Fitting a helical minibinder to a single-stranded DNA-binding protein

A protein surface built from β-strands poses a mixed chemical problem: its hydrocarbon patches need covering, while its charged side chains and exposed backbone need partners to replace the water they lose. The site in this case, on a single-stranded DNA-binding protein from Nitrospirota, combined aromatic and aliphatic residues with lysines and arginines. The binder was a helical protein of 63 residues. All structures and outcomes described here were computed, so they are predictions of binding and not measurements.

Target sequence: MLQVADLVSHPEQYNRQVVVVVGQVADLQTATNRRGKSFYGFLLKDTNGAVKVIGKGKTLVQNGENIVVEGKFSRLRRTGRAIIYNEIQARRILSLDRFSSELIG

Starting binder: MSDFDRMMAIFKELLKERIESGEEVTEDVVEEFIKEAEKRAGAKFSPDQRQFAYIFAPNAAGQ

Computed backbone of the complex, before any changes:
Amino acid sequence: MLQVADLVSHPEQYNRQVVVVVGQVADLQTATNRRGKSFYGFLLKDTNGAVKVIGKGKTLVQNGENIVVEGKFSRLRRTGRAIIYNEIQARRILSLDRFSSELIG
Amino acid sequence: MSDFDRMMAIFKELLKERIESGEEVTEDVVEEFIKEAEKRAGAKFSPDQRQFAYIFAPNAAGQ
């Protein structure tokens, strides 16, 4: 299991690999794609770094929550003319905090 | 509500209006809407936050 700082410090080492990373949720946003399917994005942060996490479907995590993310890490990804750096395409998310109705605002 | 949440809400509204008018959402349009969202919210996207605008624009368009 990696820390976010490990990915940020050595992105080439983990490029295009499935990783398992611990961190805290920040800047959570949700949206609907062109086909009406939900997706989400947030920053996964630790003391010294952040990576972007994107996933399909609805998520029940919230800002400030400590989580583990399993997914494919990309050092860079092209989207049109833009380049997205240090992104995880999430496959699975597990909360390290308790689950309760208060966590789903 | 965070500054980021306010800026993203404005950005999403601008995208929705653009799509409803039938106009194309290009990357130049995304950049314009980022700057307008910053202006209206009185804040600035961080570099990572700006990348979310580009990530969400193709999907938020509902095309």

In the starting model, the binder's third helix lay across the target's strands, its first helix met the target around Gln29, and its second reached the target's Arg81. Each step mutated the best design so far, the incumbent, and was compared with it.

The first step was F56L+G62T. The binder's Phe56, in the third helix, rested on the target's Gln29, Phe39, Tyr40 and Gly41, while Gly62, in the tail, grazed the target's Asn33 and Arg34. The variant came out behind in the prediction and could not be placed reliably on the target. Leucine may have covered the patch less well than a flat ring, though the threonine could also have contributed.

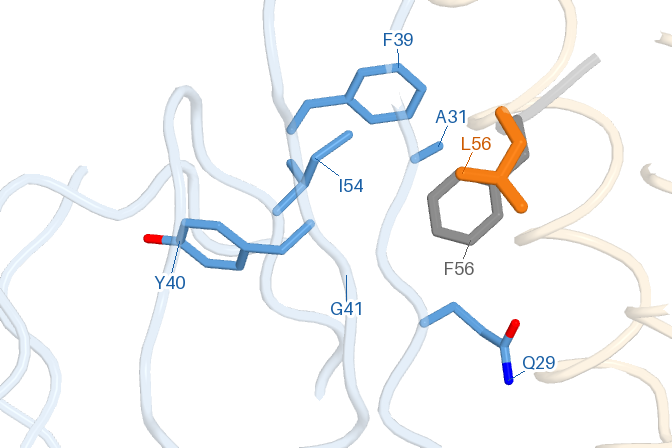
F56L beside the target's Gln29, Phe39, Tyr40 and Gly41, with the old side chain gray, the new one orange and target residues blue. Dashes in these pictures mark polar contacts in a single prediction; the description keeps to bonds found in a majority of the models.

K12M altered the first helix, where the binder's lysine formed hydrogen bonds with the target's Gln29 and the backbone of Thr30. The predicted loss was large, and no dependable binding position emerged. Methionine has a similar reach but cannot donate a hydrogen bond, which suggested that the lysine's amino group helped anchor this helix.

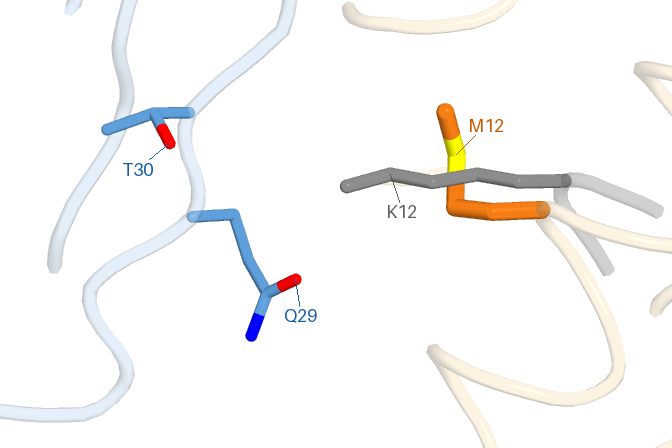
K12M with the target's Gln29 and Thr30.

Q51F+N59Q changed the third helix. The binder's Gln51 lay against the target's Lys52 and Ile84 and hydrogen-bonded to Lys52 and the backbone of Tyr85; Asn59 leaned on the target's Phe39. This pair came out far behind in the prediction, with its placement uncertain. A phenyl ring cannot replace an amide's hydrogen bonds, a plausible cause, but the two mutations were not separated.

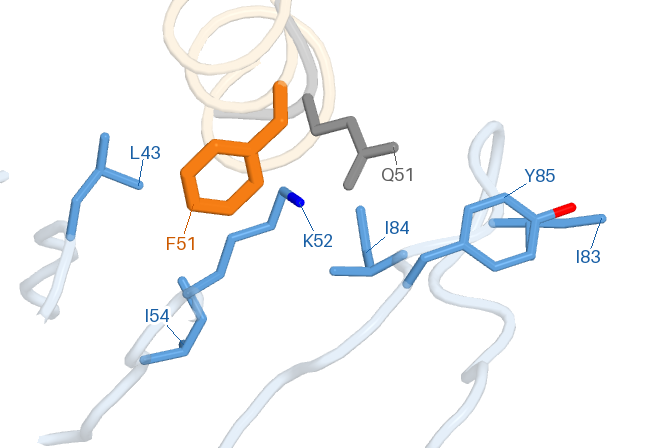
Q51F among the target's Lys52, Ile84 and Tyr85.

F56L was then tried alone, removing the binder's ring from the patch around the target's Phe39 and Gly41. The result was a predicted loss. The leucine only brushed the target's Ala31 and Phe39, so this mutation was costly even without G62T. Glycine leaves a strand's backbone uncovered, and a broad aromatic face probably filled that space better than a branched side chain.

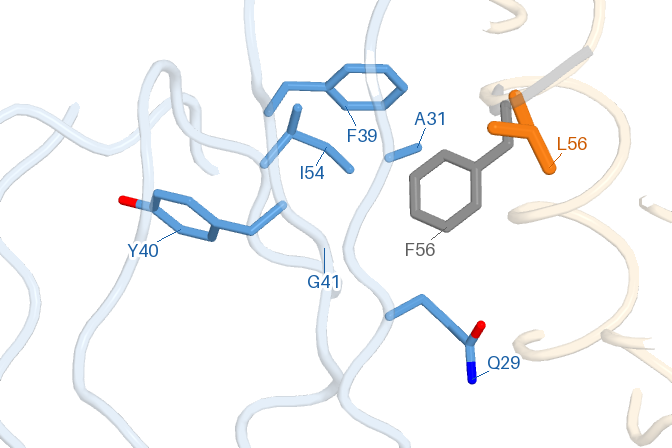
F56L with the target's Ala31, Phe39, Tyr40 and Gly41.

In I19N+N59Y, the binder's Ile19, in the first helix, had no lasting contact to give up, and Asn59 touched the target's Phe39. The variant came out ahead in the prediction and became the incumbent. Tyr59 packed against the target's Asn33 as well as Phe39, while Asn19 just reached Arg34. A larger ring beside an exposed phenylalanine was the likelier source of the gain, although neither mutation was tested singly.

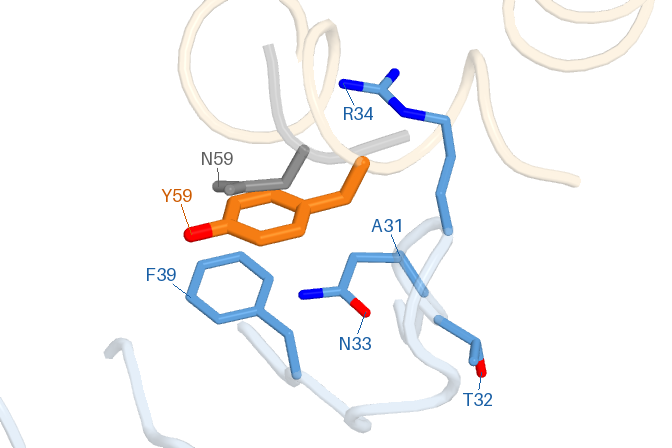
N59Y near the target's Asn33, Arg34 and Phe39.

F56N+Q63F followed. The binder's Phe56 now covered the target's Gln29 to Ala31 and Phe39 to Gly41, whereas the terminal Gln63 had no steady partner. A large predicted loss resulted, and the model gave no trustworthy arrangement of the complex. A small polar amide seemed a poor substitute where even leucine had fallen short, though the new terminal phenylalanine may have played a part.

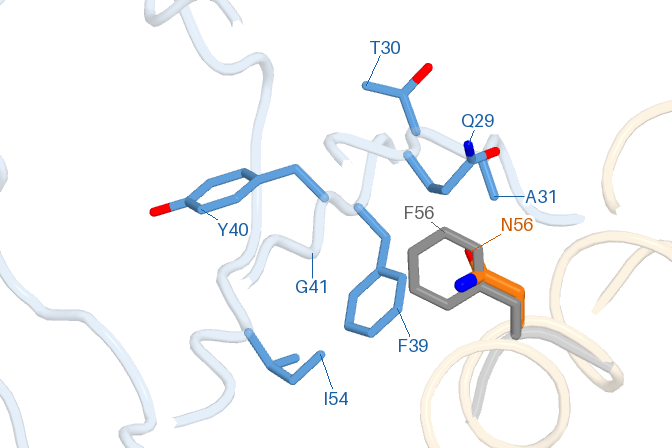
F56N, laid onto the earlier design's pose, with the target's Gln29 to Ala31 and Phe39 to Gly41.

P58D replaced a proline in the binder's third helix that made no persistent contact with the target. It brought a predicted gain and was carried forward. Asp58 formed salt bridges with the target's Arg77 and Arg81 and packed against Thr79. Elsewhere, the binder's Glu27 let go of Arg81, Gln51 gained a hydrogen bond to the backbone of the target's Ile83, and Asn19 settled against Arg34. Placing a carboxylate among arginines was the probable benefit, and removing a proline may also have eased the helix.

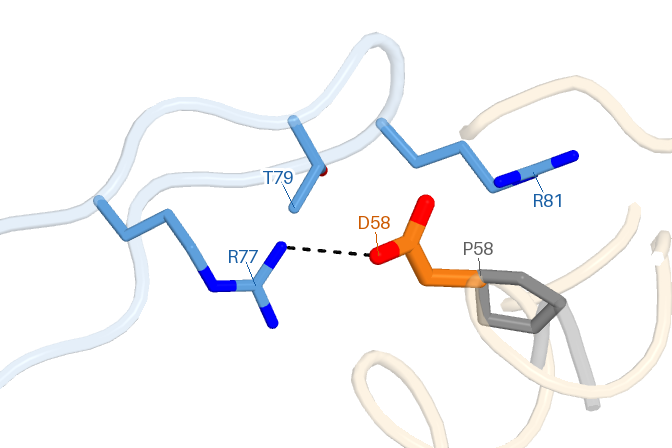
P58D with the target's Arg77, Thr79 and Arg81, the old binder laid onto the new pose.

N19L+I55F involved the binder's Asn19, against the target's Arg34, and Ile55, which sat on the target's Lys52, Ile54 and Ile84. The pair came out behind in the prediction. Leu19 kept its contact and Phe55 added the target's Val53 and Glu87, but the binder's Asp48 lost both its salt bridge to Lys52 and its packing on Leu43. The bulkier ring may have displaced the helix; touching more of the target did not amount to fitting it better.

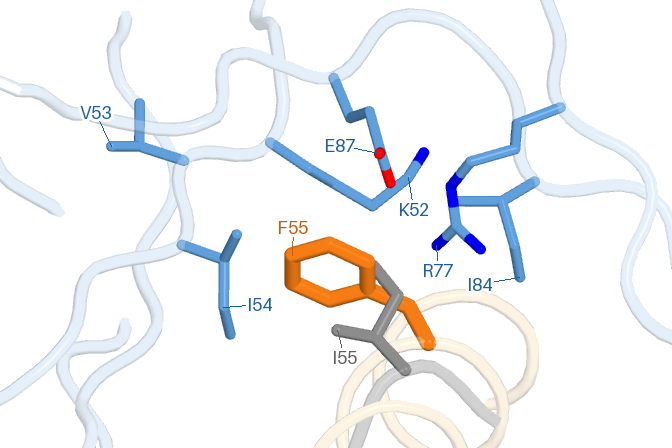
I55F among the target's Lys52, Val53, Ile54, Ile84 and Glu87.

D48E+Q51N lengthened one side chain of the third helix and shortened another. The binder's Asp48 touched the target's Leu43 and paired with Lys52, while Gln51 packed on Lys52 and Ile84 and hydrogen-bonded to Lys52 and the backbone of Ile83 and Tyr85. The prediction put the variant ahead, making it the incumbent. Glu48 kept the salt bridge but left Leu43. Asn51 kept the backbone bonds, dropped the bond to Lys52 and packed on Lys52 and Tyr85. The binder's Ile55 also reached the target's Glu87, and Asp58 hydrogen-bonded to Thr79. The same functional groups at different lengths perhaps seated the helix better, with the credit undivided between them.

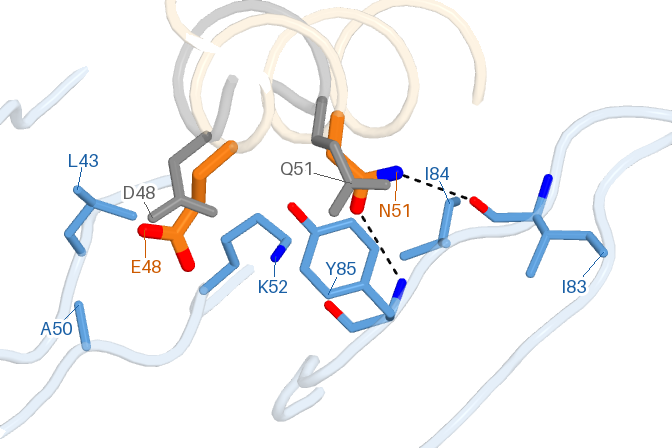
D48E+Q51N with the target's Leu43, Lys52, Ile83 and Tyr85.

F33I+A61L changed the binder's Phe33, a second-helix residue with no regular target contact, and Ala61, which grazed the target's Arg34 from the end of the third helix. The outcome was a predicted loss. Ile33 stayed off the interface and Leu61 packed on Arg34, but the binder's Phe56 lost the target's Tyr40, Gly41 and Ile54. A peripheral contact seemed to have been gained at the expense of central ones.

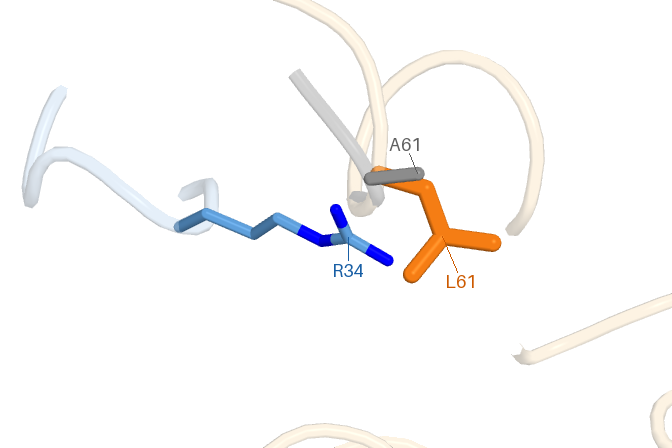
A61L, from F33I+A61L, beside the target's Arg34.

R18K+A61L paired the same replacement of Ala61, near the target's Arg34, with one at the binder's Arg18, which had no stable contact. It too came out behind in the prediction. Lys18 found no partner, and the backbone of Leu61 hydrogen-bonded to Arg34. The binder's Phe56 again slipped off the target's Tyr40 and Gly41, pointing to the shared leucine, and Phe4 lost the target's Gln29.

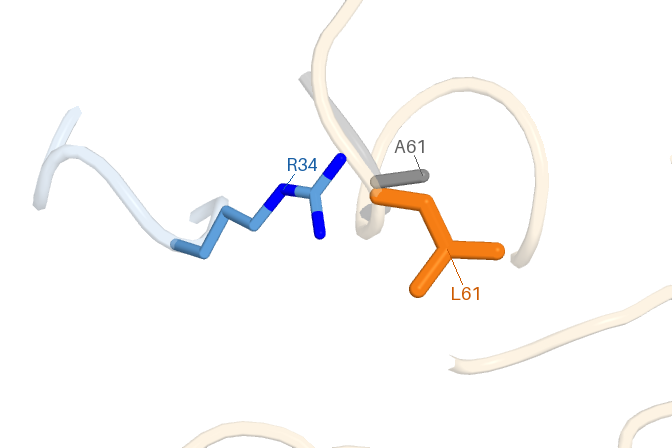
A61L, from R18K+A61L, with the target's Arg34.

In P47K+N51F, the binder's Pro47 lightly touched the target's Tyr85, and Asn51 held the backbone of Ile83 and Tyr85. The predicted loss was large. Lys47 made no steady contact, and Phe51 packed on the target's Lys52, Ile84 and Tyr85 without the hydrogen bonds. Both variants with phenylalanine here had now fared badly, consistent with a need for a polar partner at this backbone, though each carried a second mutation.

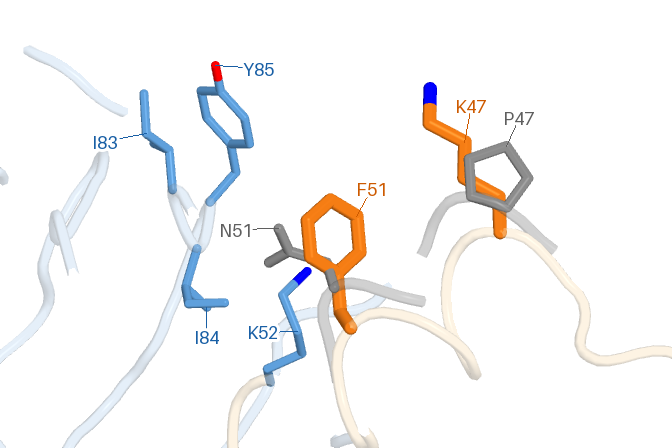
P47K+N51F with the target's Lys52, Ile83, Ile84 and Tyr85.

A61L by itself enlarged the binder's alanine at the fringe of the target's Arg34. It came out behind in the prediction. Leu61 packed on Arg34 and bonded to it through its backbone, yet the binder's Phe56 once more lost the target's Tyr40 and Gly41. The leucine alone was thus enough to cause this shift, possibly by tilting the end of the helix.

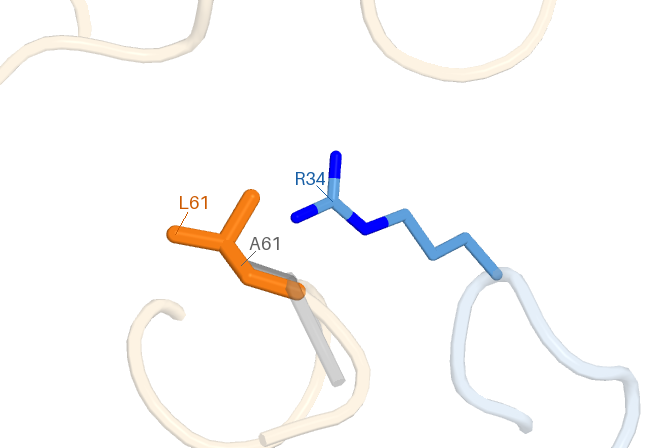
A61L next to the target's Arg34.

M8I+G62D altered the binder's Met8, which lay on the target's Gln29, and Gly62, which skimmed Asn33 and Arg35. The prediction placed it far behind. Ile8 still touched Gln29, but the binder's Phe4 and Asp5 lost their hold on that residue, and Asp62 formed no salt bridge with the nearby target arginines. A β-branched residue may have disturbed the first helix, or the tail may have needed glycine's flexibility.

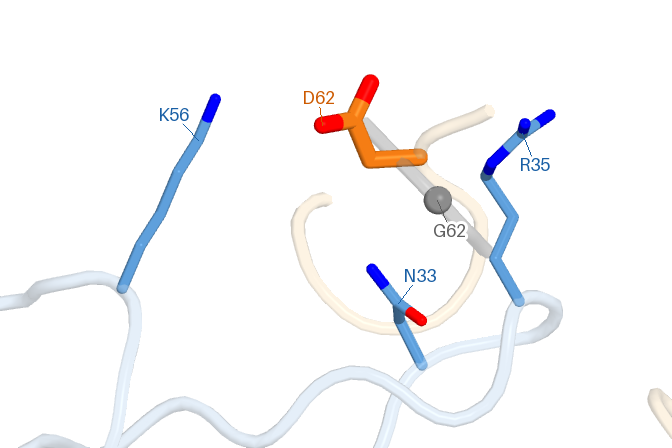
G62D near the target's Asn33, Arg35 and Lys56.

F4A+E48Q changed the binder's Phe4, which packed on the target's Asp27 and Gln29, and Glu48, the salt-bridge partner of the target's Lys52. There was a large predicted loss, with no well-defined docking. Alanine removed a ring and glutamine removed a charge, and either could have been responsible.

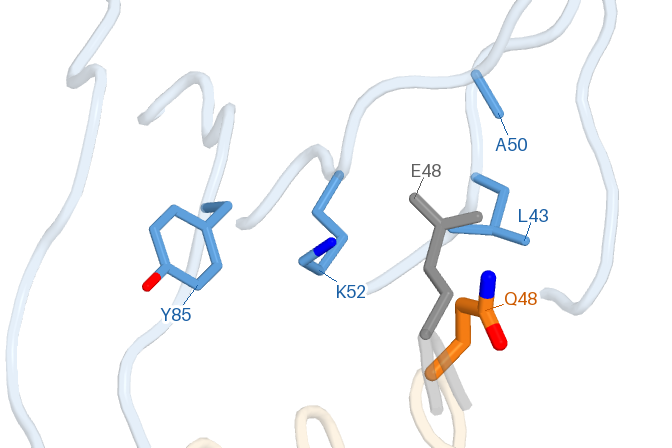
E48Q with the target's Leu43, Lys52 and Tyr85.

P47A+A61R mutated opposite ends of the third helix, where the binder's Pro47 and Ala61 barely met the target's Tyr85 and Arg34, respectively. The variant came out far behind in the prediction. Ala47 had no steady contact, Arg61 only grazed Arg34, and the binder's Asn51 lost its bonds to the backbone of the target's Ile83 and Tyr85. Losing the proline may have reshaped the start of the helix, and another bulky residue at 61, now positively charged, may have suited the arginine-bearing loop poorly.

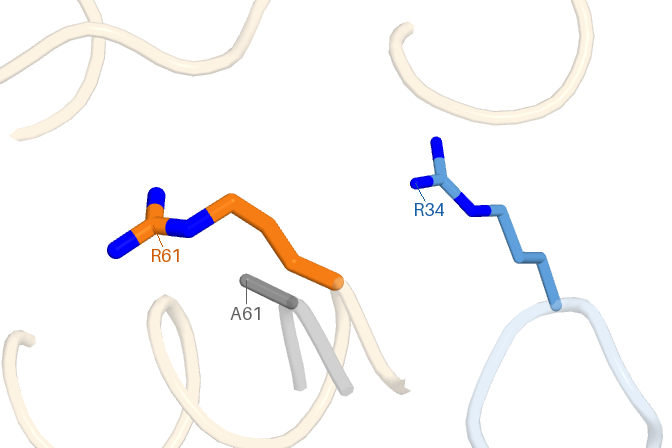
A61R beside the target's Arg34.

F52K+D58N replaced the binder's Phe52, seated on the target's Gln29, Gly41 and Phe42, and Asp58, bonded to the target's Arg77 and Thr79. A large predicted loss followed, and the binder's position became unresolved. Trading a packed ring for a charge and neutralizing a salt-bridge partner were both plausible causes.

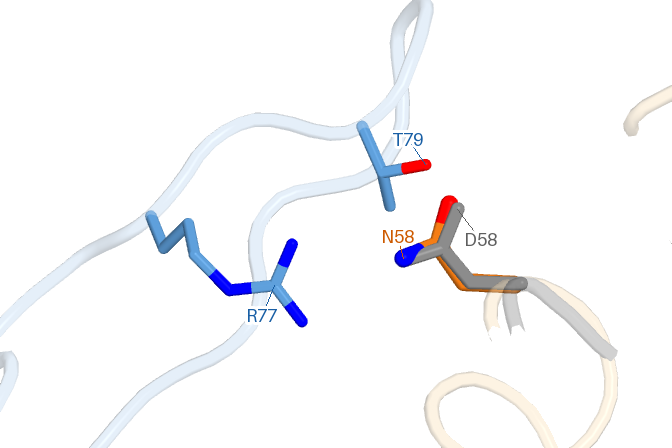
D58N, laid onto the earlier design's pose, with the target's Arg77 and Thr79.

A9K changed a first-helix alanine of the binder that had no sustained target contact. The variant came out about level in the prediction, and the incumbent stayed. Lys9 made no steady contact either, so it was probably accommodated in solvent.

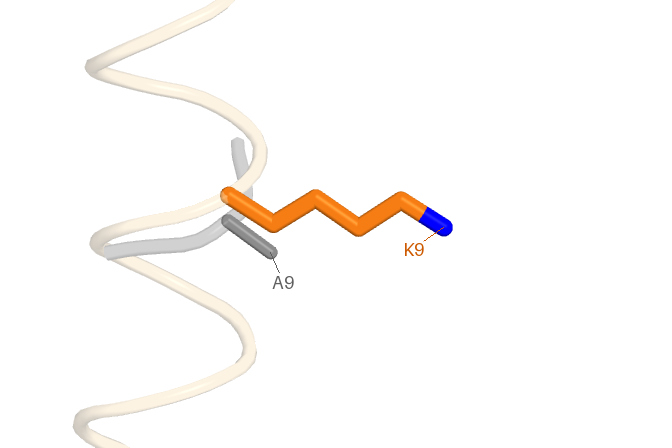
A9K, with no target residue close enough to be drawn.

The best design overall therefore carried I19N+D48E+Q51N+P58D+N59Y. It came out far ahead of the start in the prediction, with a confidently modelled interface.

Final binder: MSDFDRMMAIFKELLKERNESGEEVTEDVVEEFIKEAEKRAGAKFSPEQRNFAYIFADYAAGQ

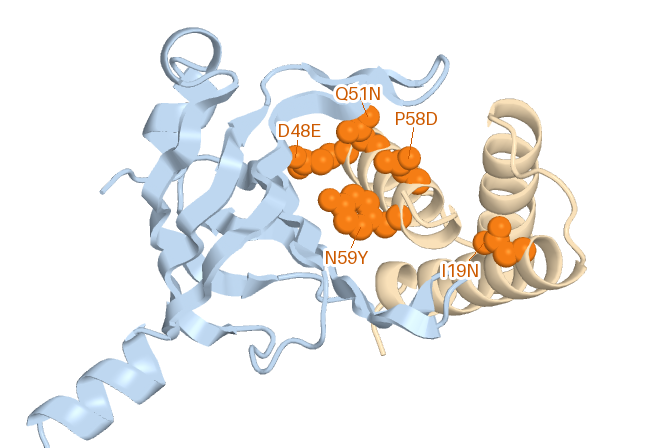
The whole final complex, with the target pale blue, the binder pale orange and side chains that differ from the start as orange spheres.

For this target, the predictions favored a helix with a hydrophobic, largely aromatic center and well-placed polar groups around it. The binder's Phe52 and Phe56 covered the strand surface around the target's Gly41, and Ile55 sat on Ile54 and Ile84. Tyr59 finally packed on the target's Phe39, Ile54 and Lys56 and hydrogen-bonded to Gln89. The favored designs had carboxylates at binder positions 48 and 58, facing the target's Lys52 and Arg77, and an amide at 51 for the backbone of Ile83 and Tyr85. On the first helix, Phe4, Asp5, Met8 and the hydrogen-bond donor Lys12 surrounded the target's Gln29.

Single mutations gave the clearest predicted preferences: keep the ring at 56 and the lysine at 12, use aspartate at 58, and avoid leucine in place of the small Ala61. Paired mutations argued more tentatively against phenylalanine at 51 or 55, against neutralizing the carboxylates, and against replacing Phe4, Pro47, Phe52 or Gly62. Added contacts were not favored when they came with a loss of the central packing or polar bonds.